# Shaping a minibinder against protein/nucleic acid deglycase 3

How does a small helical protein hold on to a surface built largely from loops? Our site, on protein/nucleic acid deglycase 3 from the Terrabacteria group, mixes glycines and nonpolar side chains with histidines and charged groups. A binder has to bury the greasy parts without cutting the polar ones off from water or a partner.

The target sequence is: MKTGIFMADGCEEIEGLTVVDILRRAGLEIEMISISSSKSVTGSHGITFLTDTVFEDVNFDALDAVVLPGGMPGTLHLGAHEGVTSVIRQFAASGKLTAAICAAPSVLGAAGILDGKHAVCHPGFEERLTGAIVSEDTVMTDGTVITSRGMGTAIDFALAIVSYLKDDAAVSDLKQKLVYT

Our 75-residue starting binder is: GRRYYNYMHKSEEDFIRYMVDVVVDILEELKGKSDEEIEDYVDMMVVYGAVPEELAEEVKRRVIRKWRALRRARQ

Predicted structure:
Amino acid sequence: MKTGIFMADGCEEIEGLTVVDILRRAGLEIEMISISSSKSVTGSHGITFLTDTVFEDVNFDALDAVVLPGGMPGTLHLGAHEGVTSVIRQFAASGKLTAAICAAPSVLGAAGILDGKHAVCHPGFEERLTGAIVSEDTVMTDGTVITSRGMGTAIDFALAIVSYLKDDAAVSDLKQKLVYT
Amino acid sequence: GRRYYNYMHKSEEDFIRYMVDVVVDILEELKGKSDEEIEDYVDMMVVYGAVPEELAEEVKRRVIRKWRALRRARQ
């Protein structure tokens, strides 16, 4: 099982890197994908990190999941990237996982993949989850879509992805090792 | 608050310039956005908490002005 996570300038660093950290702890392959031509990404709070690759170098047929972290302006960059939007539609159509947190579920909504699905998002973005049944749950899994609310729910979001790609036993083991209570 | 802006940027003016440049860079990627779509992007950043509500109208005005100037230069 191989996951790609899109990293835009202005992304929420903690949302993105929490998913990377926790999936790697679970033994899941995850590739950080810059959506610019540079592997250097500076997040919304000024933390700069290097990604594993850039968008144009990815073989998306080899991926089983894609993840969209939130943050501003990072979410706007993700939504503006035609390739990211196309991948989201392809993954939904082929039954592959699309996961988004915070403001980034609005990108899934704009891509047209949330019709009739239960989903959650950052407060204030509910109407941008076009066609979704929106709630205030910490994390929501509906079919091949996982959504969560913000930086404060990033660990729950990552654990839901581990549950989806592995199992609940892996999540239970991780919670002990993360000192998750 | 105003104290947060002074800490992150040397002035309110520096913060506004930074945010204007951010939105304009996104518009370059998107090609051909209307004034309403520009305002919506700023509104999303206000809802998220990246732009203070009291600065929203000034950021919008400057983005629209700069974007219109860029479009005229390209014809």

All structures and binding effects here are computed, and it would take experiments to confirm them.

At the start, the binder's first helix lies along target P73, L76, H77 and A80, while its second reaches across target M72, L76, F125 and R128. Substitutions are always in the binder, and each variant is compared with its parent, the best design up to that point.

## 1. E29→K

This variant is a far better predicted binder. Glutamate and lysine alike only graze target H77 and A80 from the first helix, while binder M8, in a loop, gains a contact with target G46. Reversing the charge may improve the electrostatics, but the local contacts do not explain so large a gain. K29 is carried forward.

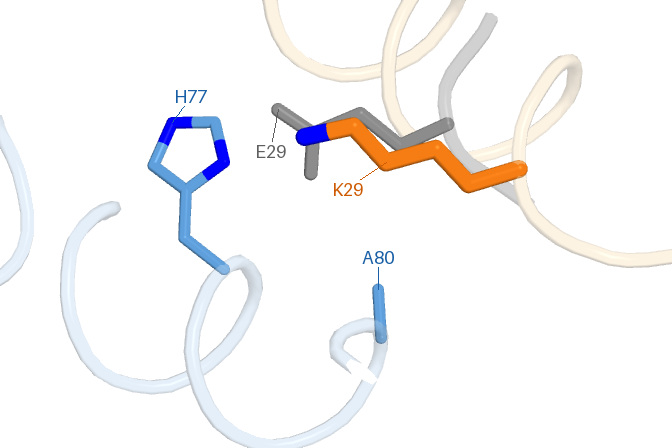
E29→K beside target H77 and A80, with the old side chain in gray, the new one in orange and target residues in blue. The close-ups each come from a single predicted structure, whose polar contacts are dashed; the text counts only contacts that most of the models share.

## 2. M45→Q + V47→I + Y48→S

Together these give a poorer predicted binder, so the parent stays. On the second helix, Q45 still meets target M72 and L76, and I47 still covers target G124 and F125. Serine at 48 keeps target M72 and F125 but loses the tyrosine's reach to G71, C102 and H122. The missing ring is a plausible cause, though the other substitutions may contribute.

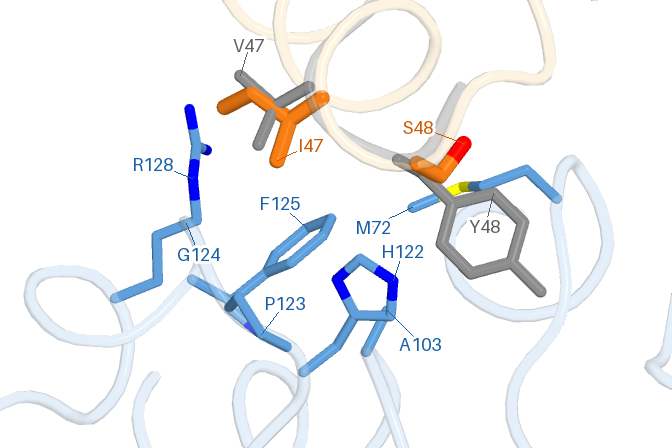
Y48→S and V47→I, with target residues including M72, H122, G124 and F125.

## 3. Y7→H + M44→W

Here we get a far poorer predicted binder. In the parent, loop residue Y7 brushes target H45, and M44 sits among target M72, L76, F125 and R128. The variant cannot be placed reliably on the target, so we can only suspect that a rigid, bulky tryptophan does not fit where the flexible methionine does.

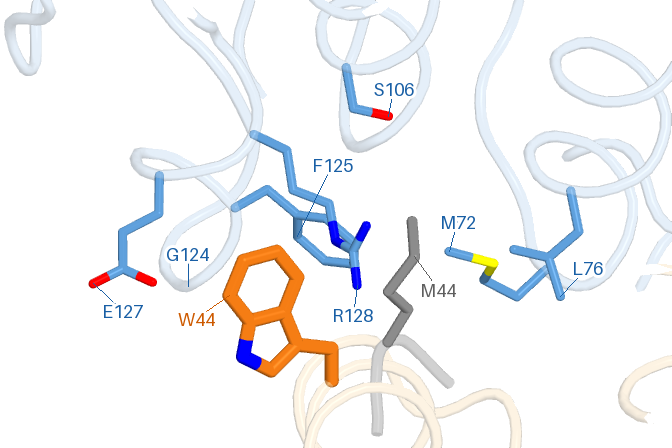
M44→W among target residues including M72, L76, F125 and R128.

## 4. Y41→F + M45→R

The pair makes a much poorer predicted binder, with no dependable bound structure. The parent's Y41 rests on target L76, and its M45 on target M72 and L76. Phenylalanine only removes a hydroxyl, whereas arginine brings a charge to a nonpolar patch, which looks the likelier problem.

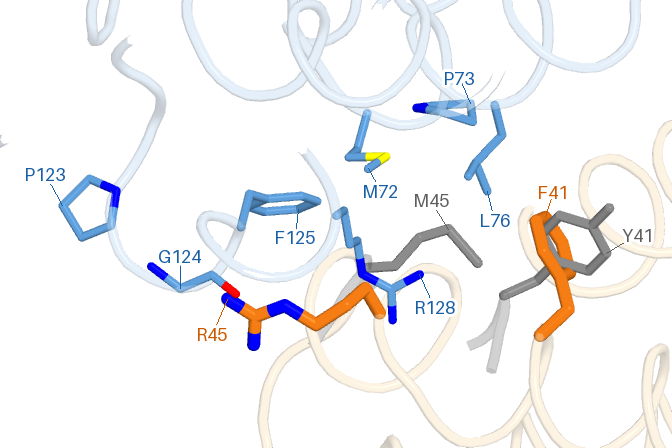
M45→R and Y41→F, overlaid on the parent's pose, near target M72, P73, L76 and F125.

## 5. M8→Q + V22→F + M44→E

Against the parent, this is a far poorer predicted binder, and its position on the target is uncertain. All three original side chains make nonpolar contacts: M8 with target T42 and G46, V22 with target P73, and M44 with target M72, L76, F125 and R128. Glutamate might pair with that arginine, but burying a carboxylate among the other neighbours would be costly. We cannot separate that cost from the extra bulk at 22 or the polarity at 8.

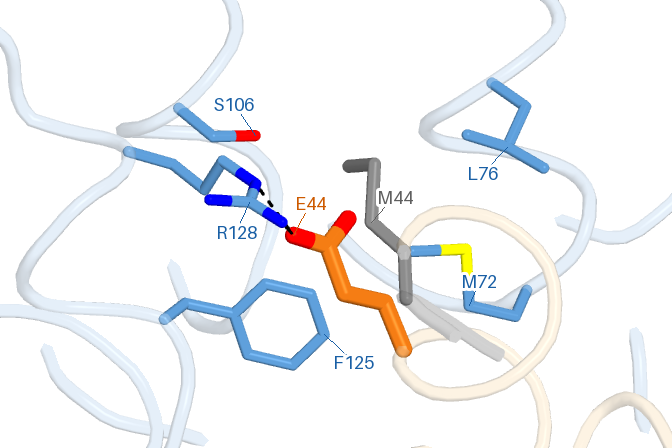
M44→E with target M72, L76, S106, F125 and R128.

## 6. K29→R + M44→I

These substitutions yield a far poorer predicted binder. Arginine keeps the lysine's charge and its glancing contact with target H77 and A80. Isoleucine retains target M72, F125 and R128 but loses L76, while binder Y48 picks up target A103. A shorter side chain that branches near the backbone may fill the space at 44 less well, although the arginine could share the blame.

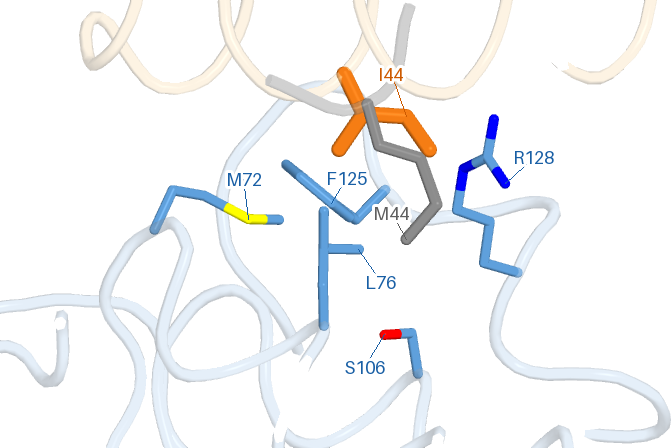
M44→I surrounded by target M72, L76, S106, F125 and R128.

## 7. I26→E

On its own, this substitution produces a far poorer predicted binder. I26 lies against target L76, H77 and A80, and with glutamate there, no convincing complex emerges. The likely reason is that we have traded hydrophobic packing for a charge that prefers to stay in water.

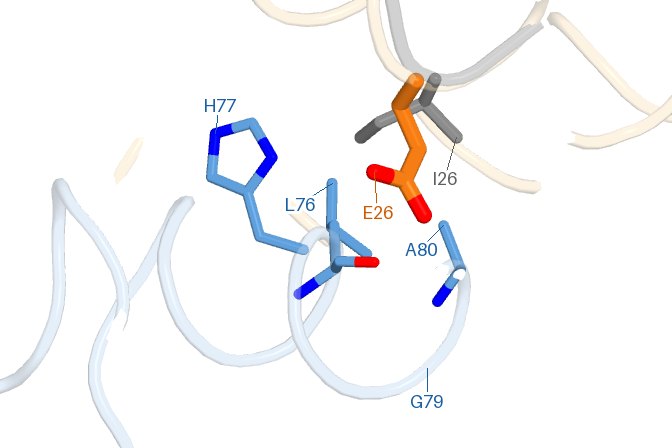
I26→E, overlaid on the parent's pose, beside target L76, H77, G79 and A80.

## 8. M19→Y + M45→L + V63→A

This combination is a better predicted binder and becomes the parent. M19 has no persistent target contact, but Y19 settles against target P73. L45 keeps the methionine's partners, target M72 and L76, and also reaches P73. Position 63, on the third helix, makes no lasting contact in either form. Proline rings pack well against aromatic and aliphatic groups, so fuller coverage of target P73 may explain the gain, though no single substitution can claim it.

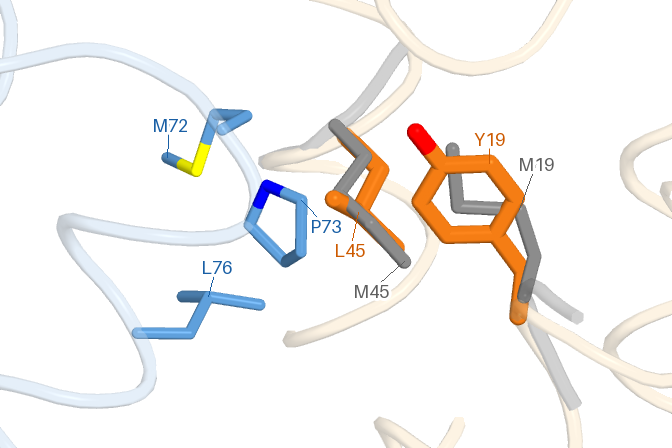
M45→L and M19→Y with target M72, P73 and L76.

## 9. Y19→H + V22→S

The result is a poorer predicted binder. Histidine only skims target P73, where tyrosine rests against it, and serine keeps the valine's contact with P73 but loses target H77. Both new side chains are smaller and more polar, which fits the idea that this stretch of the target favors a nonpolar cover.

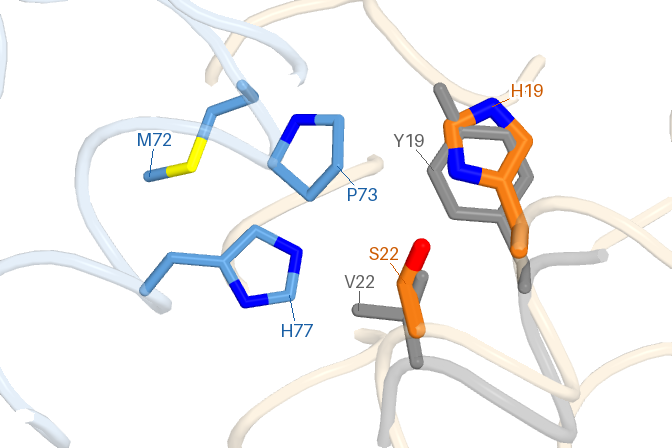
V22→S and Y19→H near target M72, P73 and H77.

## 10. L30→Y + M44→V

A far poorer predicted binder comes out of this pair. Tyrosine keeps the leucine's contact with target A80 and adds H81, but binder I26 loses its hold on target A80. Valine touches the same target residues as M44, so the contacts explain little. It may fill the space less completely, or the tyrosine may nudge the first helix aside.

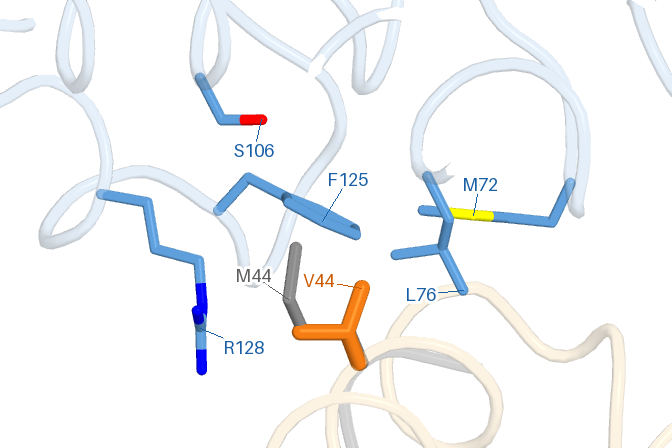
M44→V amid target M72, L76, S106, F125 and R128.

## 11. Y41→F

As a predicted binder, this variant is on a par with the parent, which we keep. Either ring lies against target L76, so the hydroxyl appears dispensable. That points toward M45→R as the trouble in variant 4, although the parent has changed since then.

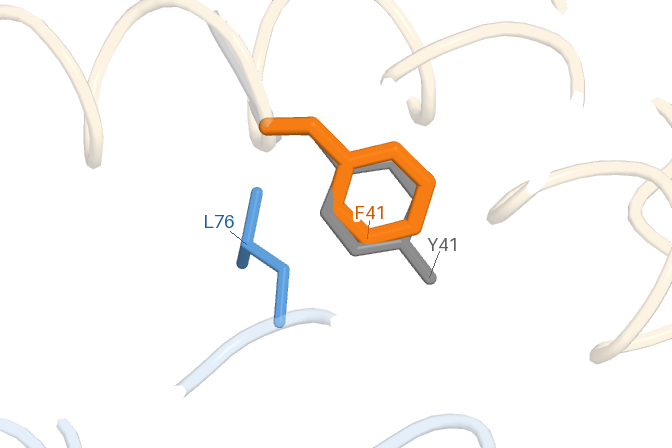
Y41→F next to target L76.

## 12. D40→W

This change leaves us with a far poorer predicted binder. D40, on the second helix, forms a salt bridge with target R128. Tryptophan can lean on the arginine but cannot balance its charge, and binder L45 also loses target P73. The charge pairing probably matters, though the bulk of the new ring may disturb the fit too.

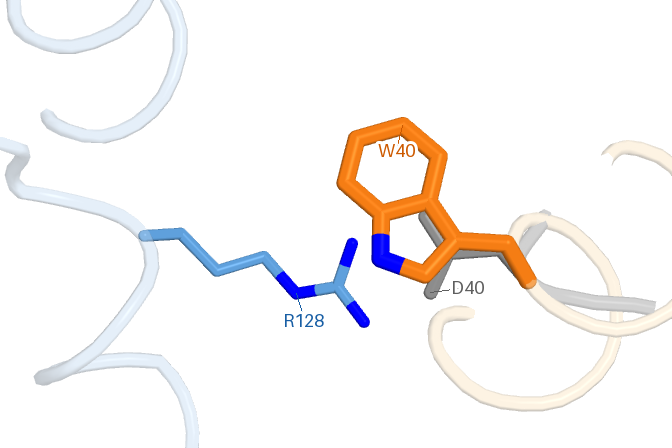
D40→W beside target R128.

## 13. Y18→W + K29→E + L45→F

We find a much poorer predicted binder, with no trustworthy placement on the target. In the parent, Y18 meets target P73, K29 lightly touches target A80, and L45 nestles among target M72, P73 and L76. Larger rings could crowd the proline. However, K29→E also undoes the favorable substitution of variant 1, so crowding need not be the cause.

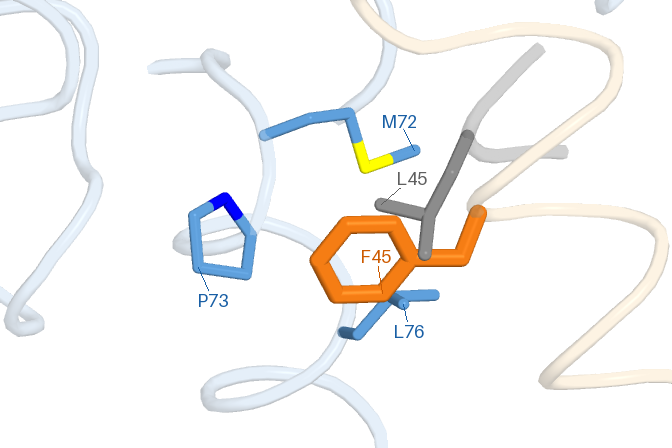
L45→F with target M72, P73 and L76.

## 14. V22→A + L30→K + Y48→R

These three add up to a far poorer predicted binder. Alanine at 22 lets go of target P73 and H77, and lysine at 30 no longer holds target A80. Of the tyrosine's partners, target G71, M72, C102, H122 and F125, arginine keeps only H122. Binder M44 loses target M72 as well. Packing thins along both helices, so the penalty may have several sources.

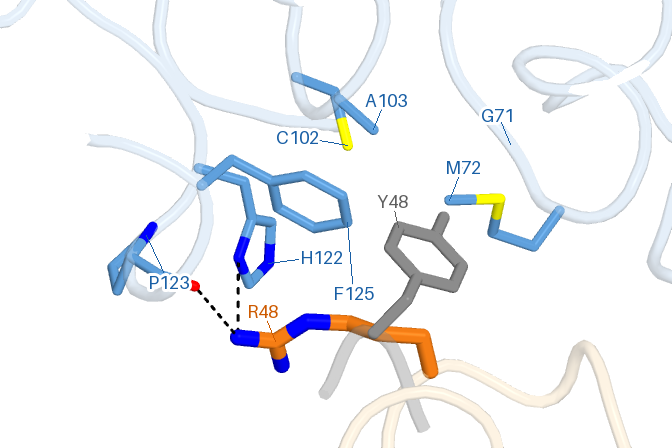
Y48→R with target residues including G71, M72, C102, H122 and F125.

## 15. I26→V + Y41→L

The variant is a better predicted binder, and both substitutions pass into the parent. Valine keeps target L76 and A80 but gives up H77. Leucine at 41 touches target L76 more lightly than tyrosine does, while binder K29 now rests against target A80. Smaller nonpolar side chains may let the helices seat more comfortably, but the contacts alone do not account for the gain.

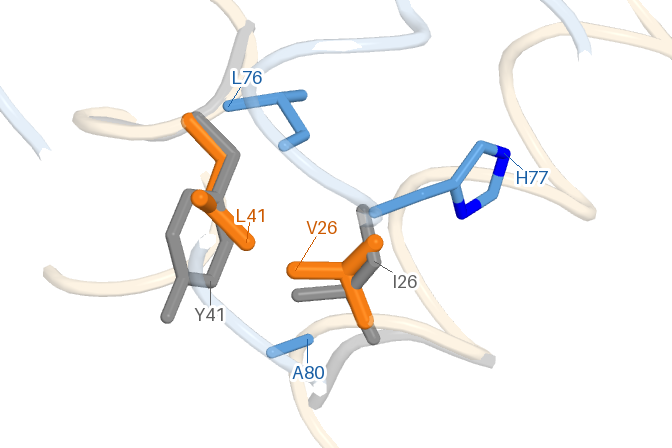
I26→V and Y41→L near target L76, H77 and A80.

## 16. L45→W + V47→T

With these changes, the design is a far poorer predicted binder. Tryptophan keeps target M72 but loses the leucine's contacts with P73 and L76, suggesting that it is too large to sit between them. Threonine meets target G124 and F125 just as valine does, though its hydroxyl may be costly to bury.

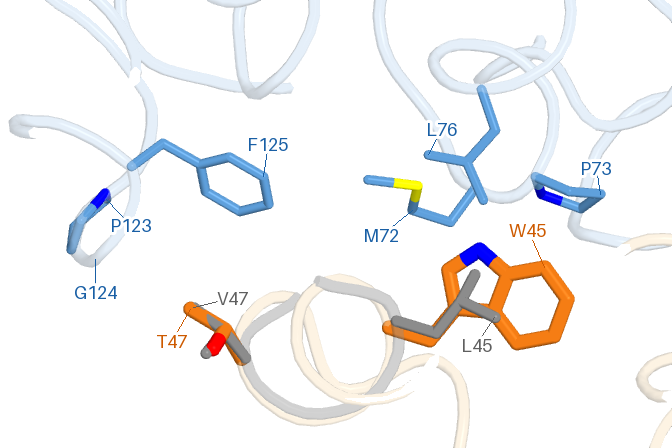
V47→T and L45→W with target residues including M72, P73, L76, G124 and F125.

## 17. L30→K

This is about as good a predicted binder as the parent, so L30 stays. Both side chains contact target A80, lysine presumably through its hydrocarbon stem with its charge left in water. That tolerance suggests the loss in variant 14 owes more to the substitutions at 22 and 48, though the parents differ.

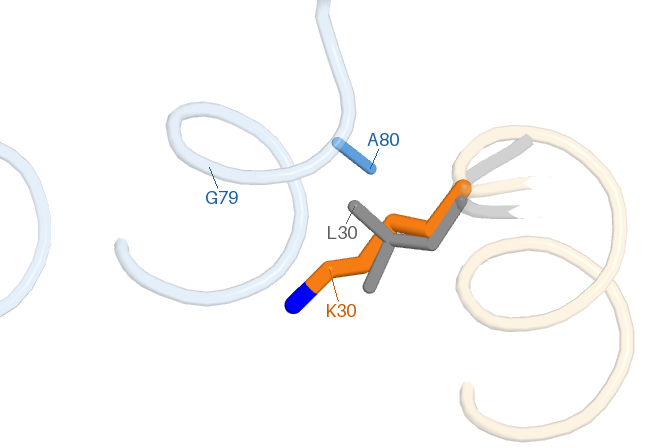
L30→K beside target G79 and A80.

## What this target asks of a binder

The best design overall is variant 15: GRRYYNYMHKSEEDFIRYYVDVVVDVLEKLKGKSDEEIEDLVDMLVVYGAVPEELAEEVKRRAIRKWRALRRARQ

It carries M19→Y + I26→V + E29→K + Y41→L + M45→L + V63→A. It is a far better predicted binder than the start, with a confidently modelled interface.

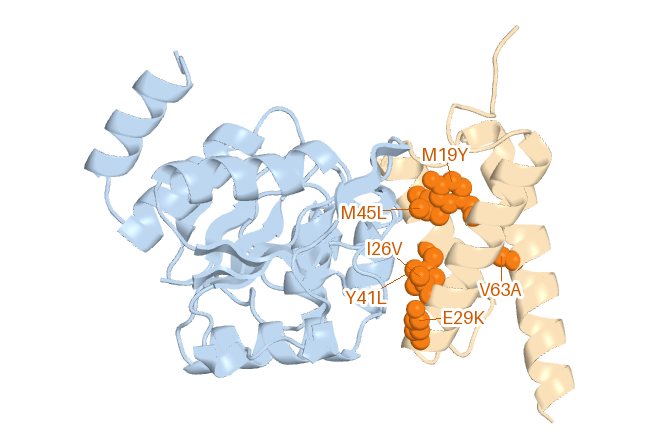
The final complex, with the target in pale blue, the binder in pale orange and side chains that differ from the start as orange spheres.

On the binder's second helix, the predictions favor a closely fitted nonpolar face: methionine at 44 among target M72, L76, F125 and R128, leucine at 45 against target M72, P73 and L76, and valine at 47 over target G124 and F125. Tyrosine at 48 extends toward target C102 and H122, and aspartate at 40 pairs with target R128. Every variant that replaces M44 fares far worse, though each carries other substitutions too.

On the first helix, they favor covering target P73 with tyrosines at 18 and 19 and valine at 22, with a compact hydrophobic residue at 26 and lysine rather than glutamate at 29. Binder Y7 and M8 add loop contacts around target G46, while binder positions 30 and 41 allow some latitude.

The predictions argue most directly against putting an acid at 26 or trading the salt bridge at 40 for a bulky ring. The combined substitutions also caution against charges or large rings at 44 and 45, short branched side chains at 44, shrinking 22, and giving up the aromatic ring at 48.